The starting design is a 71-residue minibinder that lays two helices against a glutaredoxin domain-containing protein from the Terrabacteria group.

Target sequence: MRKKWPEIIMYSRPLCSDCIRSKNFLENNHIPFKEINILENPSAKKDMKKINNGRESVPTIIINNNTVVIEPTNYELMAGITKELKITEQNN

Starting design: GKKTEDQRITEAWNDMNAKIEAEMPLIIKELSKTLGPAEIQMSMRFIREAAYEKFVGGFARKLIAILDDPN

A model of the two together, with the target as the first chain:
Amino acid sequence: MRKKWPEIIMYSRPLCSDCIRSKNFLENNHIPFKEINILENPSAKKDMKKINNGRESVPTIIINNNTVVIEPTNYELMAGITKELKITEQNN
Amino acid sequence: GKKTEDQRITEAWNDMNAKIEAEMPLIIKELSKTLGPAEIQMSMRFIREAAYEKFVGGFARKLIAILDDPN
């Protein structure tokens, strides 16, 4: 049985080099994700701040609505994704 | 024995980290030719990121192969 990628949501804004780095990493490795521009979506910005302890740091990436990585390196992002893949494996 | 998907993912992750750890002193040695100890200490996150960037793509490709394996 083929394992699905976890759900990845990236909160971002324009002119964010760390956002571009994380986006490029996910795209280059064919890892599906959703990007939400917080400047265009005030309710999403509010949701991100709840996840981010009130901060507006971008990117903020939430994986399976569980693991949150904030301004991650590619390694930290991959670690979070891998953690959630192993949780999904345990549930099967 | 039998390897689970989780074991294969863990082995690939550990292999990547072993390669990163082996790379760190090589990068530091090369940088030490032009940087002092304080500059290297201040740059340790960047140095680790350089090593990670070298190997994390390889891990991602192994992960995709593991996830696509029907067995």
């Amino acid at each position: 049985m083929r394992k699905k990628w976890p759900e990845i949501i990236m909160y971002s804004r324009p002119l964010c080099s760390d956002c571009i780095r994380s986006k490029n990493f996910l795209e280059n490795n064919h890892i599906p994700f959703k990007e939400i521009n917080i400047l265009e979506n005030p309710s999403a910005k509010k949701d991100m701040k709840k996840i981010n302890n009130g901060r507006e740091s971008v990117p903020t990436i939430i994986i399976n609505n569980n693991t949150v990585v904030i301004e991650p390196t590619n390694y930290e992002l991959m670690a979070g994704i891998t953690k959630e893949l192993k949780i999904t494996e345990q549930n099967n | 024995g039998k390897k689970t998907e989780d074991q294969r993912i863990t082995e690939a992750w550990n292999d990547m980290n072993a390669k990163i750890e082996a790379e760190m002193p090589l990068i530091i040695k090369e940088l030490s030719k032009t940087l002092g100890p304080a500059e290297i200490q201040m740059s340790m996150r960047f140095i680790r990121e350089a090593a990670y960037e070298k190997f994390v793509g390889g891990f991602a490709r192994k992960l995709i192969a593991i996830l696509d394996d029907p067995n």

On the binder's first helix, Trp13 rests against target Tyr75, Met78 and Ala79, while Glu5, Asp6 and Thr10 meet a charged patch formed by target Lys3, Lys86 and Glu89. The second helix presents a nonpolar stripe, from Tyr52 to Leu67, that runs across the target's helices to Trp5 in a target loop. All the structures and binding effects described here, however plausible, are computed rather than measured.

The first round tries Asp6Ala in the binder, and the predicted verdict on binding is no change. The aspartate lies against target Lys86, whereas alanine finds no lasting partner. In this setting the acidic side chain appears to contribute little, and the starting design stays in place.

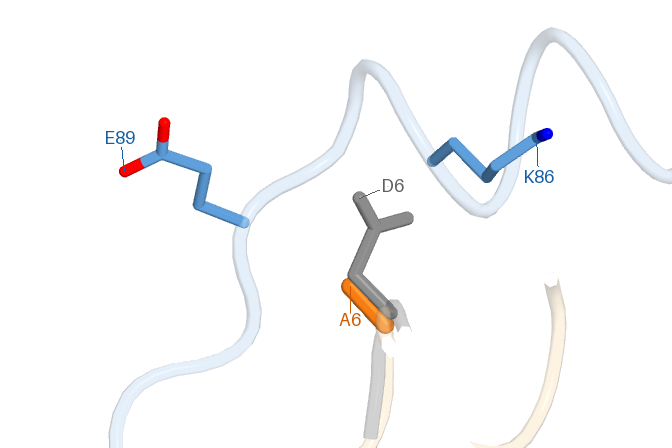
Asp6Ala beside target Lys86 and Glu89, with the old side chain in gray, the new one in orange and target residues in blue. In every panel, a dashed line is a polar contact in that particular model; the text counts only contacts that most of the models share.

Leu67Glu likely makes a poorer binder than the starting design. Leucine, near the end of the second helix, touches target Lys3, Trp5 and Leu85; glutamate touches only target Lys4. Several packing contacts elsewhere also disappear, although others form. A carboxylate is presumably a poor replacement for a hydrocarbon side chain against tryptophan and leucine, even with lysines nearby.

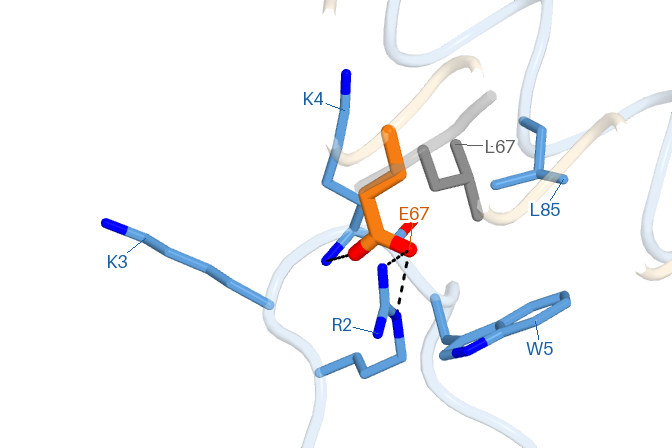
Leu67Glu with target Arg2, Lys3, Lys4, Trp5 and Leu85.

With Leu67His, predicted binding goes down. Histidine lies along target Lys3 and Lys4 and hydrogen-bonds to the backbone of the former, while its own backbone bonds to target Arg2. Like glutamate, however, it leaves target Trp5 and Leu85. The two rounds together suggest that new polar contacts do not repay the loss of this nonpolar packing.

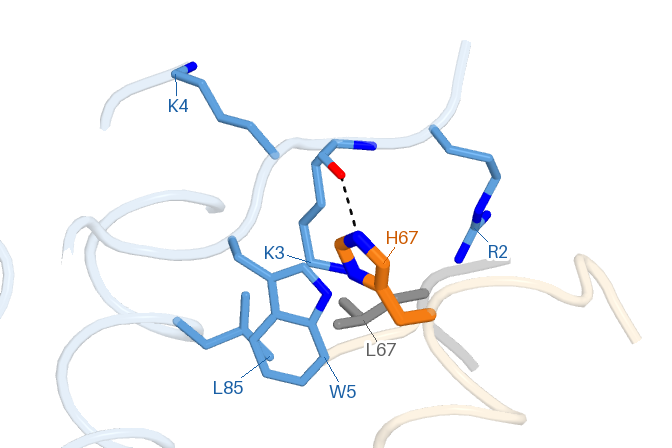
Leu67His with target Arg2, Lys3, Lys4, Trp5 and Leu85.

For Trp13Val, the computed verdict is much weaker binding. The broad indole ring spans target Tyr75, Met78 and Ala79, and with valine the binder can no longer be placed reliably on the target. A short, branched side chain probably cannot cover that surface, and it is also less favorable in a helix.

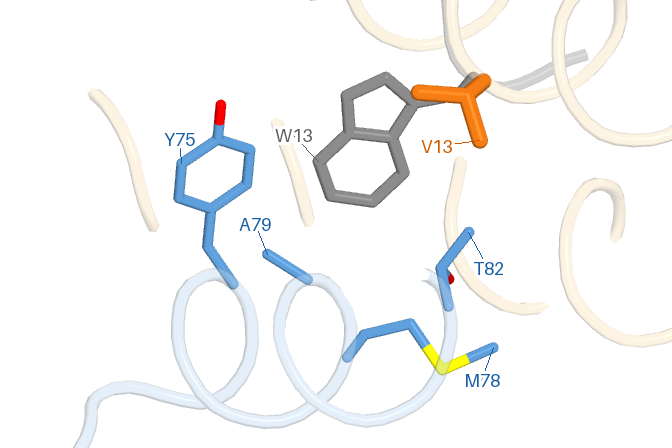
Trp13Val with target Tyr75, Met78, Ala79 and Thr82.

Leu63Asn is expected to bind less well than the best design so far. Leucine, on the second helix, fits against target Trp5 and Leu85, while the polar asparagine keeps no regular contact. Farther away, binder Thr10 loses its hydrogen bond to target Lys86. As at binder position 67, the likely cost is leaving a hydrophobic patch less well covered.

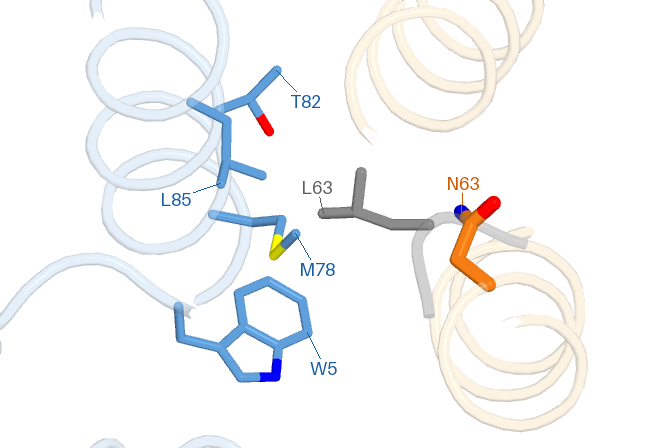
Leu63Asn with target Trp5, Met78, Thr82 and Leu85.

With Glu49Thr, modelled binding falls sharply. This second-helix glutamate only grazes target Thr73, yet the variant has no dependable placement on the target. The starting contacts do not explain so large an effect. Threonine's shorter reach, missing charge or lower helix propensity might each contribute.

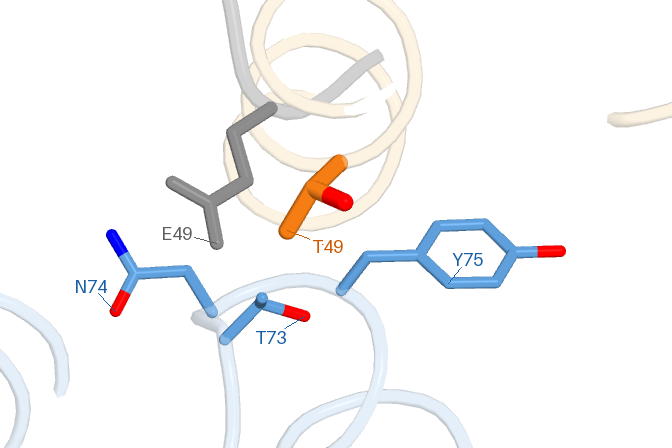
Glu49Thr, laid onto the earlier design's pose, with target Thr73, Asn74 and Tyr75.

The verdict on Asp68Glu is that predicted binding holds steady. Aspartate, at the end of the second helix, forms a salt bridge with target Arg2, whereas the longer glutamate scarcely meets it. Ion pairs at the rim of an interface compete with water, which may be why this one can go at no evident cost.

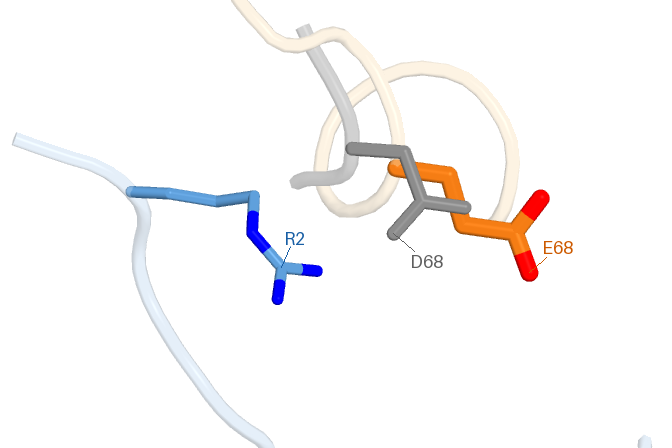
Asp68Glu beside target Arg2.

Asp6Glu is predicted to be on par with the best design so far. Glutamate preserves the contact with target Lys86 and reaches target Gln90 for a hydrogen bond, while the bridge from binder Asp68 to target Arg2 is lost. These changes may cancel, or each may simply be worth little.

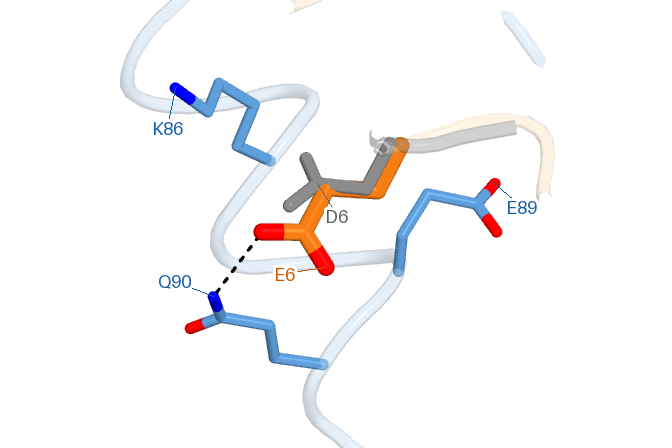
Asp6Glu with target Lys86, Glu89 and Gln90.

With Ile20Phe, computed binding stays put. Isoleucine on the first helix touches target Tyr75, but the larger ring does not settle against the target. Elsewhere, binder Ile9 gains a contact with target Lys86. Since binder Trp13, Asn17 and Tyr52 also meet that tyrosine, the contribution from position 20 may be redundant.

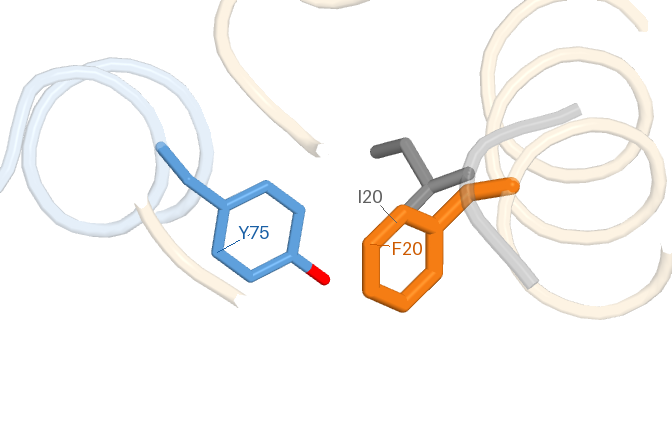
Ile20Phe beside target Tyr75.

For Trp13Met, the predicted verdict is weaker binding. The ring that covers target Tyr75, Met78 and Ala79 is removed, and the binder's placement again becomes uncertain. The penalty is smaller than with valine, perhaps because methionine is longer and better suited to a helix. Hydrophobicity alone seems insufficient here, as neither replacement matches tryptophan.

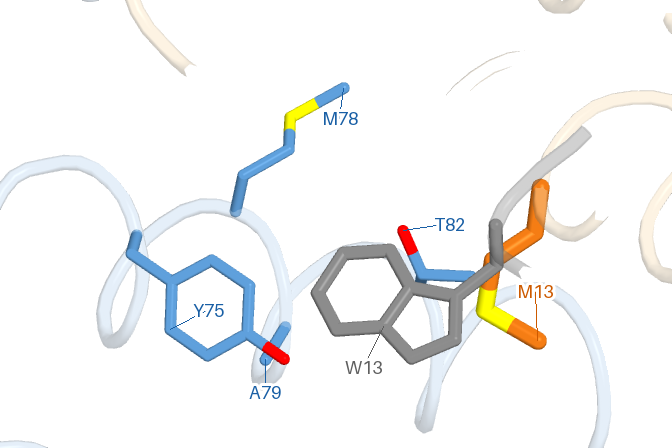
Trp13Met with target Tyr75, Met78, Ala79 and Thr82.

Glu5Lys is predicted to make a better binder than the starting design. The glutamate, early in the first helix, forms a salt bridge with target Lys3 but also sits close to the like charge of target Glu89. Lysine gives up the bridge and lies against Glu89 with a complementary charge. Target Lys86 also gains a salt bridge from binder Asp6 and packing from binder Ile9. Relief of repulsion, together with these neighboring contacts, plausibly accounts for the gain. The substitution is carried forward.

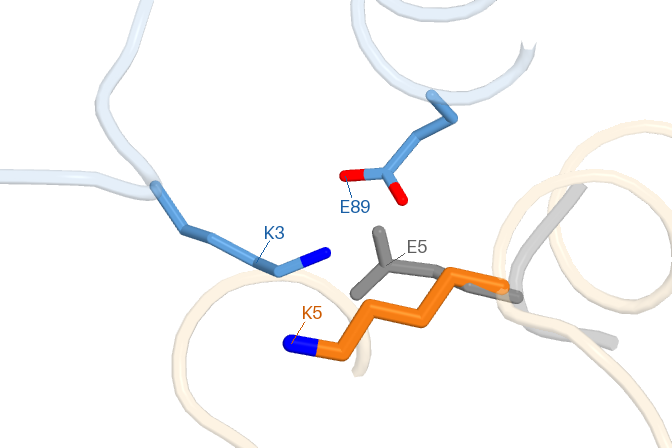
Glu5Lys with target Lys3 and Glu89.

When Ile20Pro is added to this new design, predicted binding stays about where it is. The contact with target Tyr75 disappears, while binder Glu53 gains hydrogen bonds to target Thr73 and the backbone of target Asn74 and Tyr75. Proline usually disturbs a helix, so the tolerance is notable, but it agrees with the phenylalanine round in suggesting that the isoleucine contact is dispensable. The proline is not kept.

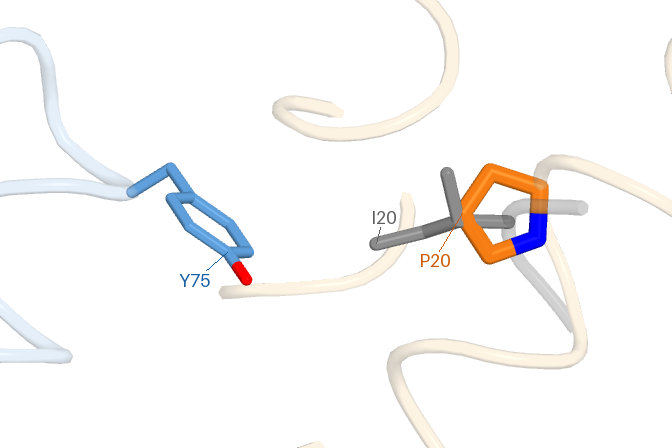
Ile20Pro beside target Tyr75.

The computed verdict on Leu63Arg is a large loss of binding. Leucine's fit against target Trp5 and Leu85 gives way to a complex with no well-defined arrangement. Arginine fares worse here than asparagine did, probably because it brings both extra length and a full charge to a nonpolar site.

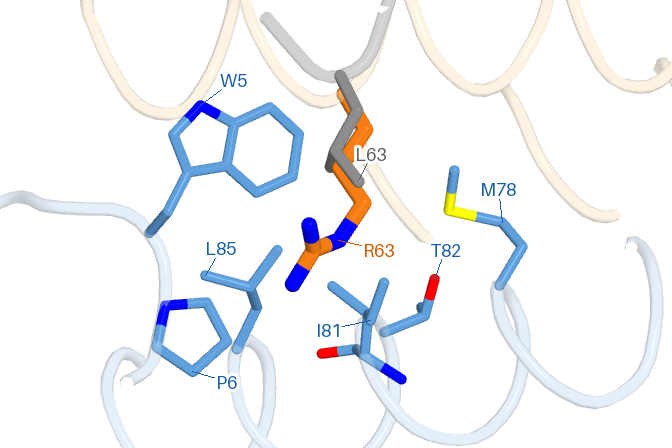
Leu63Arg, laid onto the earlier design's pose, with target Trp5, Pro6, Met78, Ile81, Thr82 and Leu85.

Thr10Tyr is expected to bind far less well than the best design so far. Threonine on the first helix hydrogen-bonds to target Lys86, which tyrosine hardly brushes. Nearby, binder Lys5 leaves target Glu89, and binder Asp6 trades its salt bridge with target Lys86 for a position near that same glutamate. The bulky ring seems to shift this end of the helix into a poorer pairing of charges.

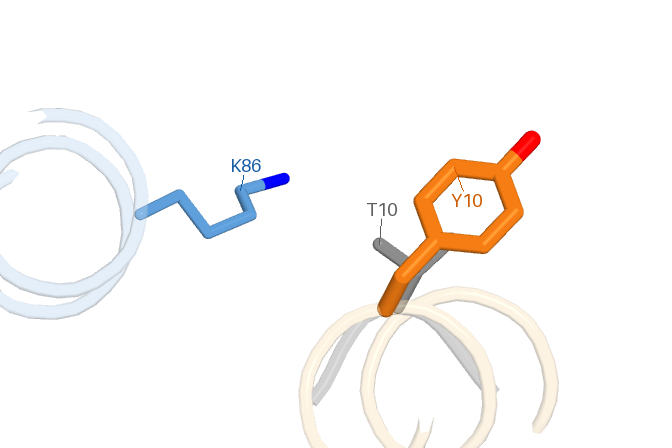
Thr10Tyr beside target Lys86.

With Ile9Ala, predicted binding drops steeply. In the best design so far, this isoleucine leans on target Lys86, whose long side chain offers nonpolar surface as well as charge. With alanine, no reliable bound arrangement emerges. A single methyl group may be too small to seat the first helix.

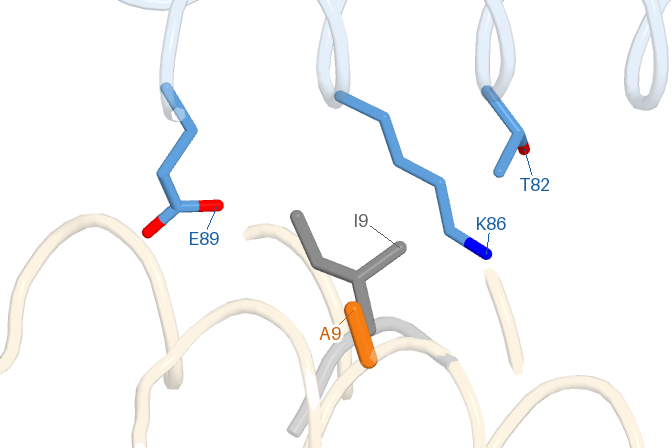
Ile9Ala with target Thr82, Lys86 and Glu89.

For Ile9Gln, the modelled verdict is much poorer binding. Glutamine moves from target Lys86 to target Thr82 and Leu85, making a hydrogen bond to the threonine's backbone. Other contacts appear too, but binder Asp6 and Thr10 both lose their polar links to target Lys86. Since neither a small side chain nor a larger polar one serves, position 9 appears to need nonpolar bulk.

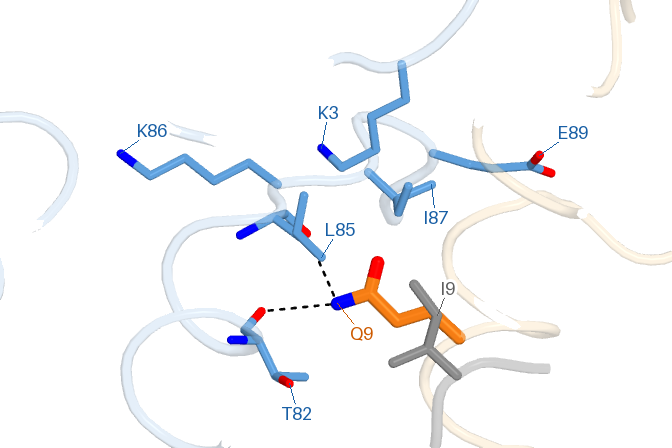
Ile9Gln with nearby target residues including Thr82, Leu85, Lys86 and Glu89.

Asp6Ala, now tried alongside binder Lys5, is predicted to bind better than the best design so far. Aspartate bridges to target Lys86 and touches target Gln90; alanine loses the bridge and nestles against target Glu89 and Gln90. Binder Trp13 extends to target Thr82 and binder Arg45 pairs with target Glu76, although binder Thr10 and Glu53 lose hydrogen bonds. The same substitution was neutral in the first round, so its benefit depends on the residue at position 5. One reading is that a small, uncharged residue can approach target Glu89 once its neighbor no longer repels it. Both substitutions are carried forward.

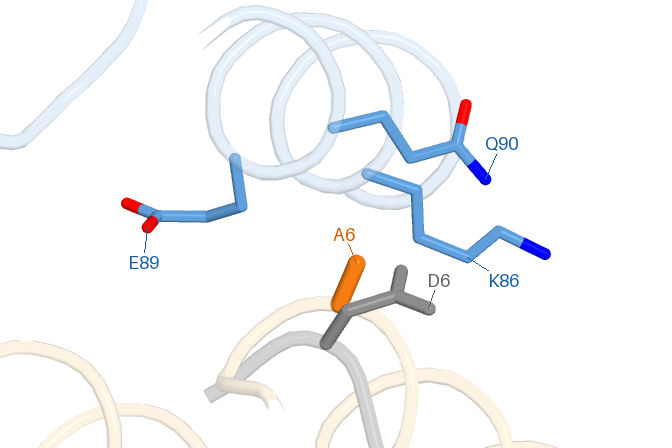
Asp6Ala with target Lys86, Glu89 and Gln90.

With Tyr52Phe, computed binding goes up. The second-helix tyrosine lies against target Phe25, Asn74 and Tyr75, and phenylalanine keeps these partners while adding target Met78. Binder Val56 also regains that methionine, and binder Glu53 recovers its hydrogen bond to target Asn74, though the salt bridge from binder Arg45 is among the contacts lost. Removing the hydroxyl, which is costly to bury without a partner, may let the ring sit more snugly in this largely nonpolar site. The substitution is kept.

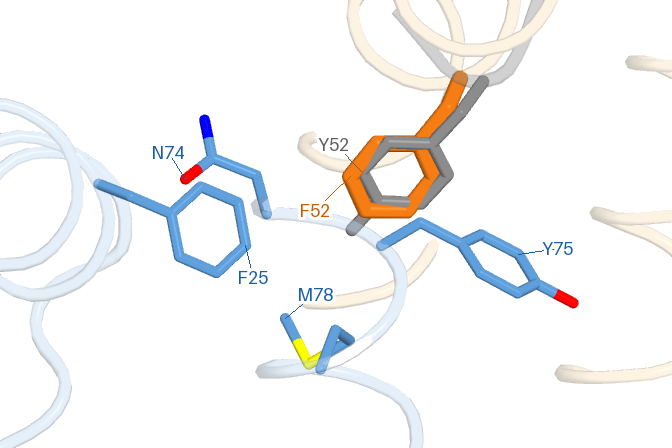
Tyr52Phe with target Phe25, Asn74, Tyr75 and Met78.

The predicted verdict on Glu53Gln is steady binding. Glutamate hydrogen-bonds to target Asn74, whereas glutamine has no persistent partner. Binder Val56 slips off target Met78, while binder Ile20 and Arg45 gain contacts. The hydrogen bond appears either minor or readily compensated, and the substitution is not adopted.

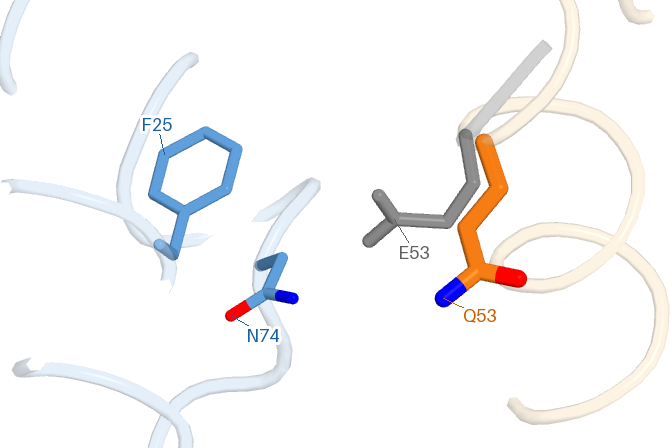
Glu53Gln with target Phe25 and Asn74.

The best design of the series carries Glu5Lys + Asp6Ala + Tyr52Phe. It is predicted to bind far better than the starting design, and its interface is modelled with confidence.

Final design: GKKTKAQRITEAWNDMNAKIEAEMPLIIKELSKTLGPAEIQMSMRFIREAAFEKFVGGFARKLIAILDDPN

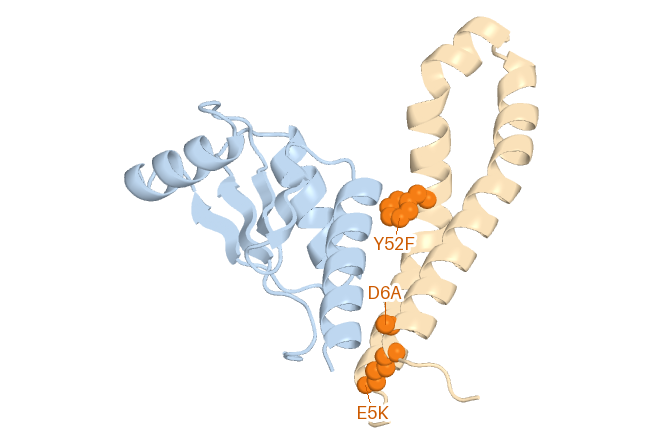
The whole final complex, with the target in pale blue, the binder in pale orange and the side chains from Glu5Lys + Asp6Ala + Tyr52Phe as orange spheres.

Against this target, the predictions favor a binder built around well-fitted hydrophobic side chains. Binder position 13 does best with tryptophan spread over target Tyr75, Met78, Ala79 and Thr82, and position 52 with phenylalanine beside target Phe25 and Met78. Leucines at binder positions 63 and 67 suit the region around target Trp5 and Leu85, and isoleucine at position 9 suits target Leu85 and Lys86. Near target Glu89, the favored pairing is lysine at binder position 5 with a small, neutral alanine at position 6. Binder Glu49 is also worth retaining: in the final model it hydrogen-bonds to the backbone of target Asn74 and Tyr75, a role its starting contacts do not reveal.

The predictions disfavor shrinking binder Trp13 or Ile9, putting polar or charged groups at binder positions 9, 63 or 67, introducing a bulky ring at position 10, and leaving an acid at position 5 facing target Glu89. Binder positions 20, 53 and 68 tolerate the substitutions tried. Individual hydrogen bonds and salt bridges often come and go at little predicted cost, and they are a poor trade for the nonpolar packing that appears to carry this interface.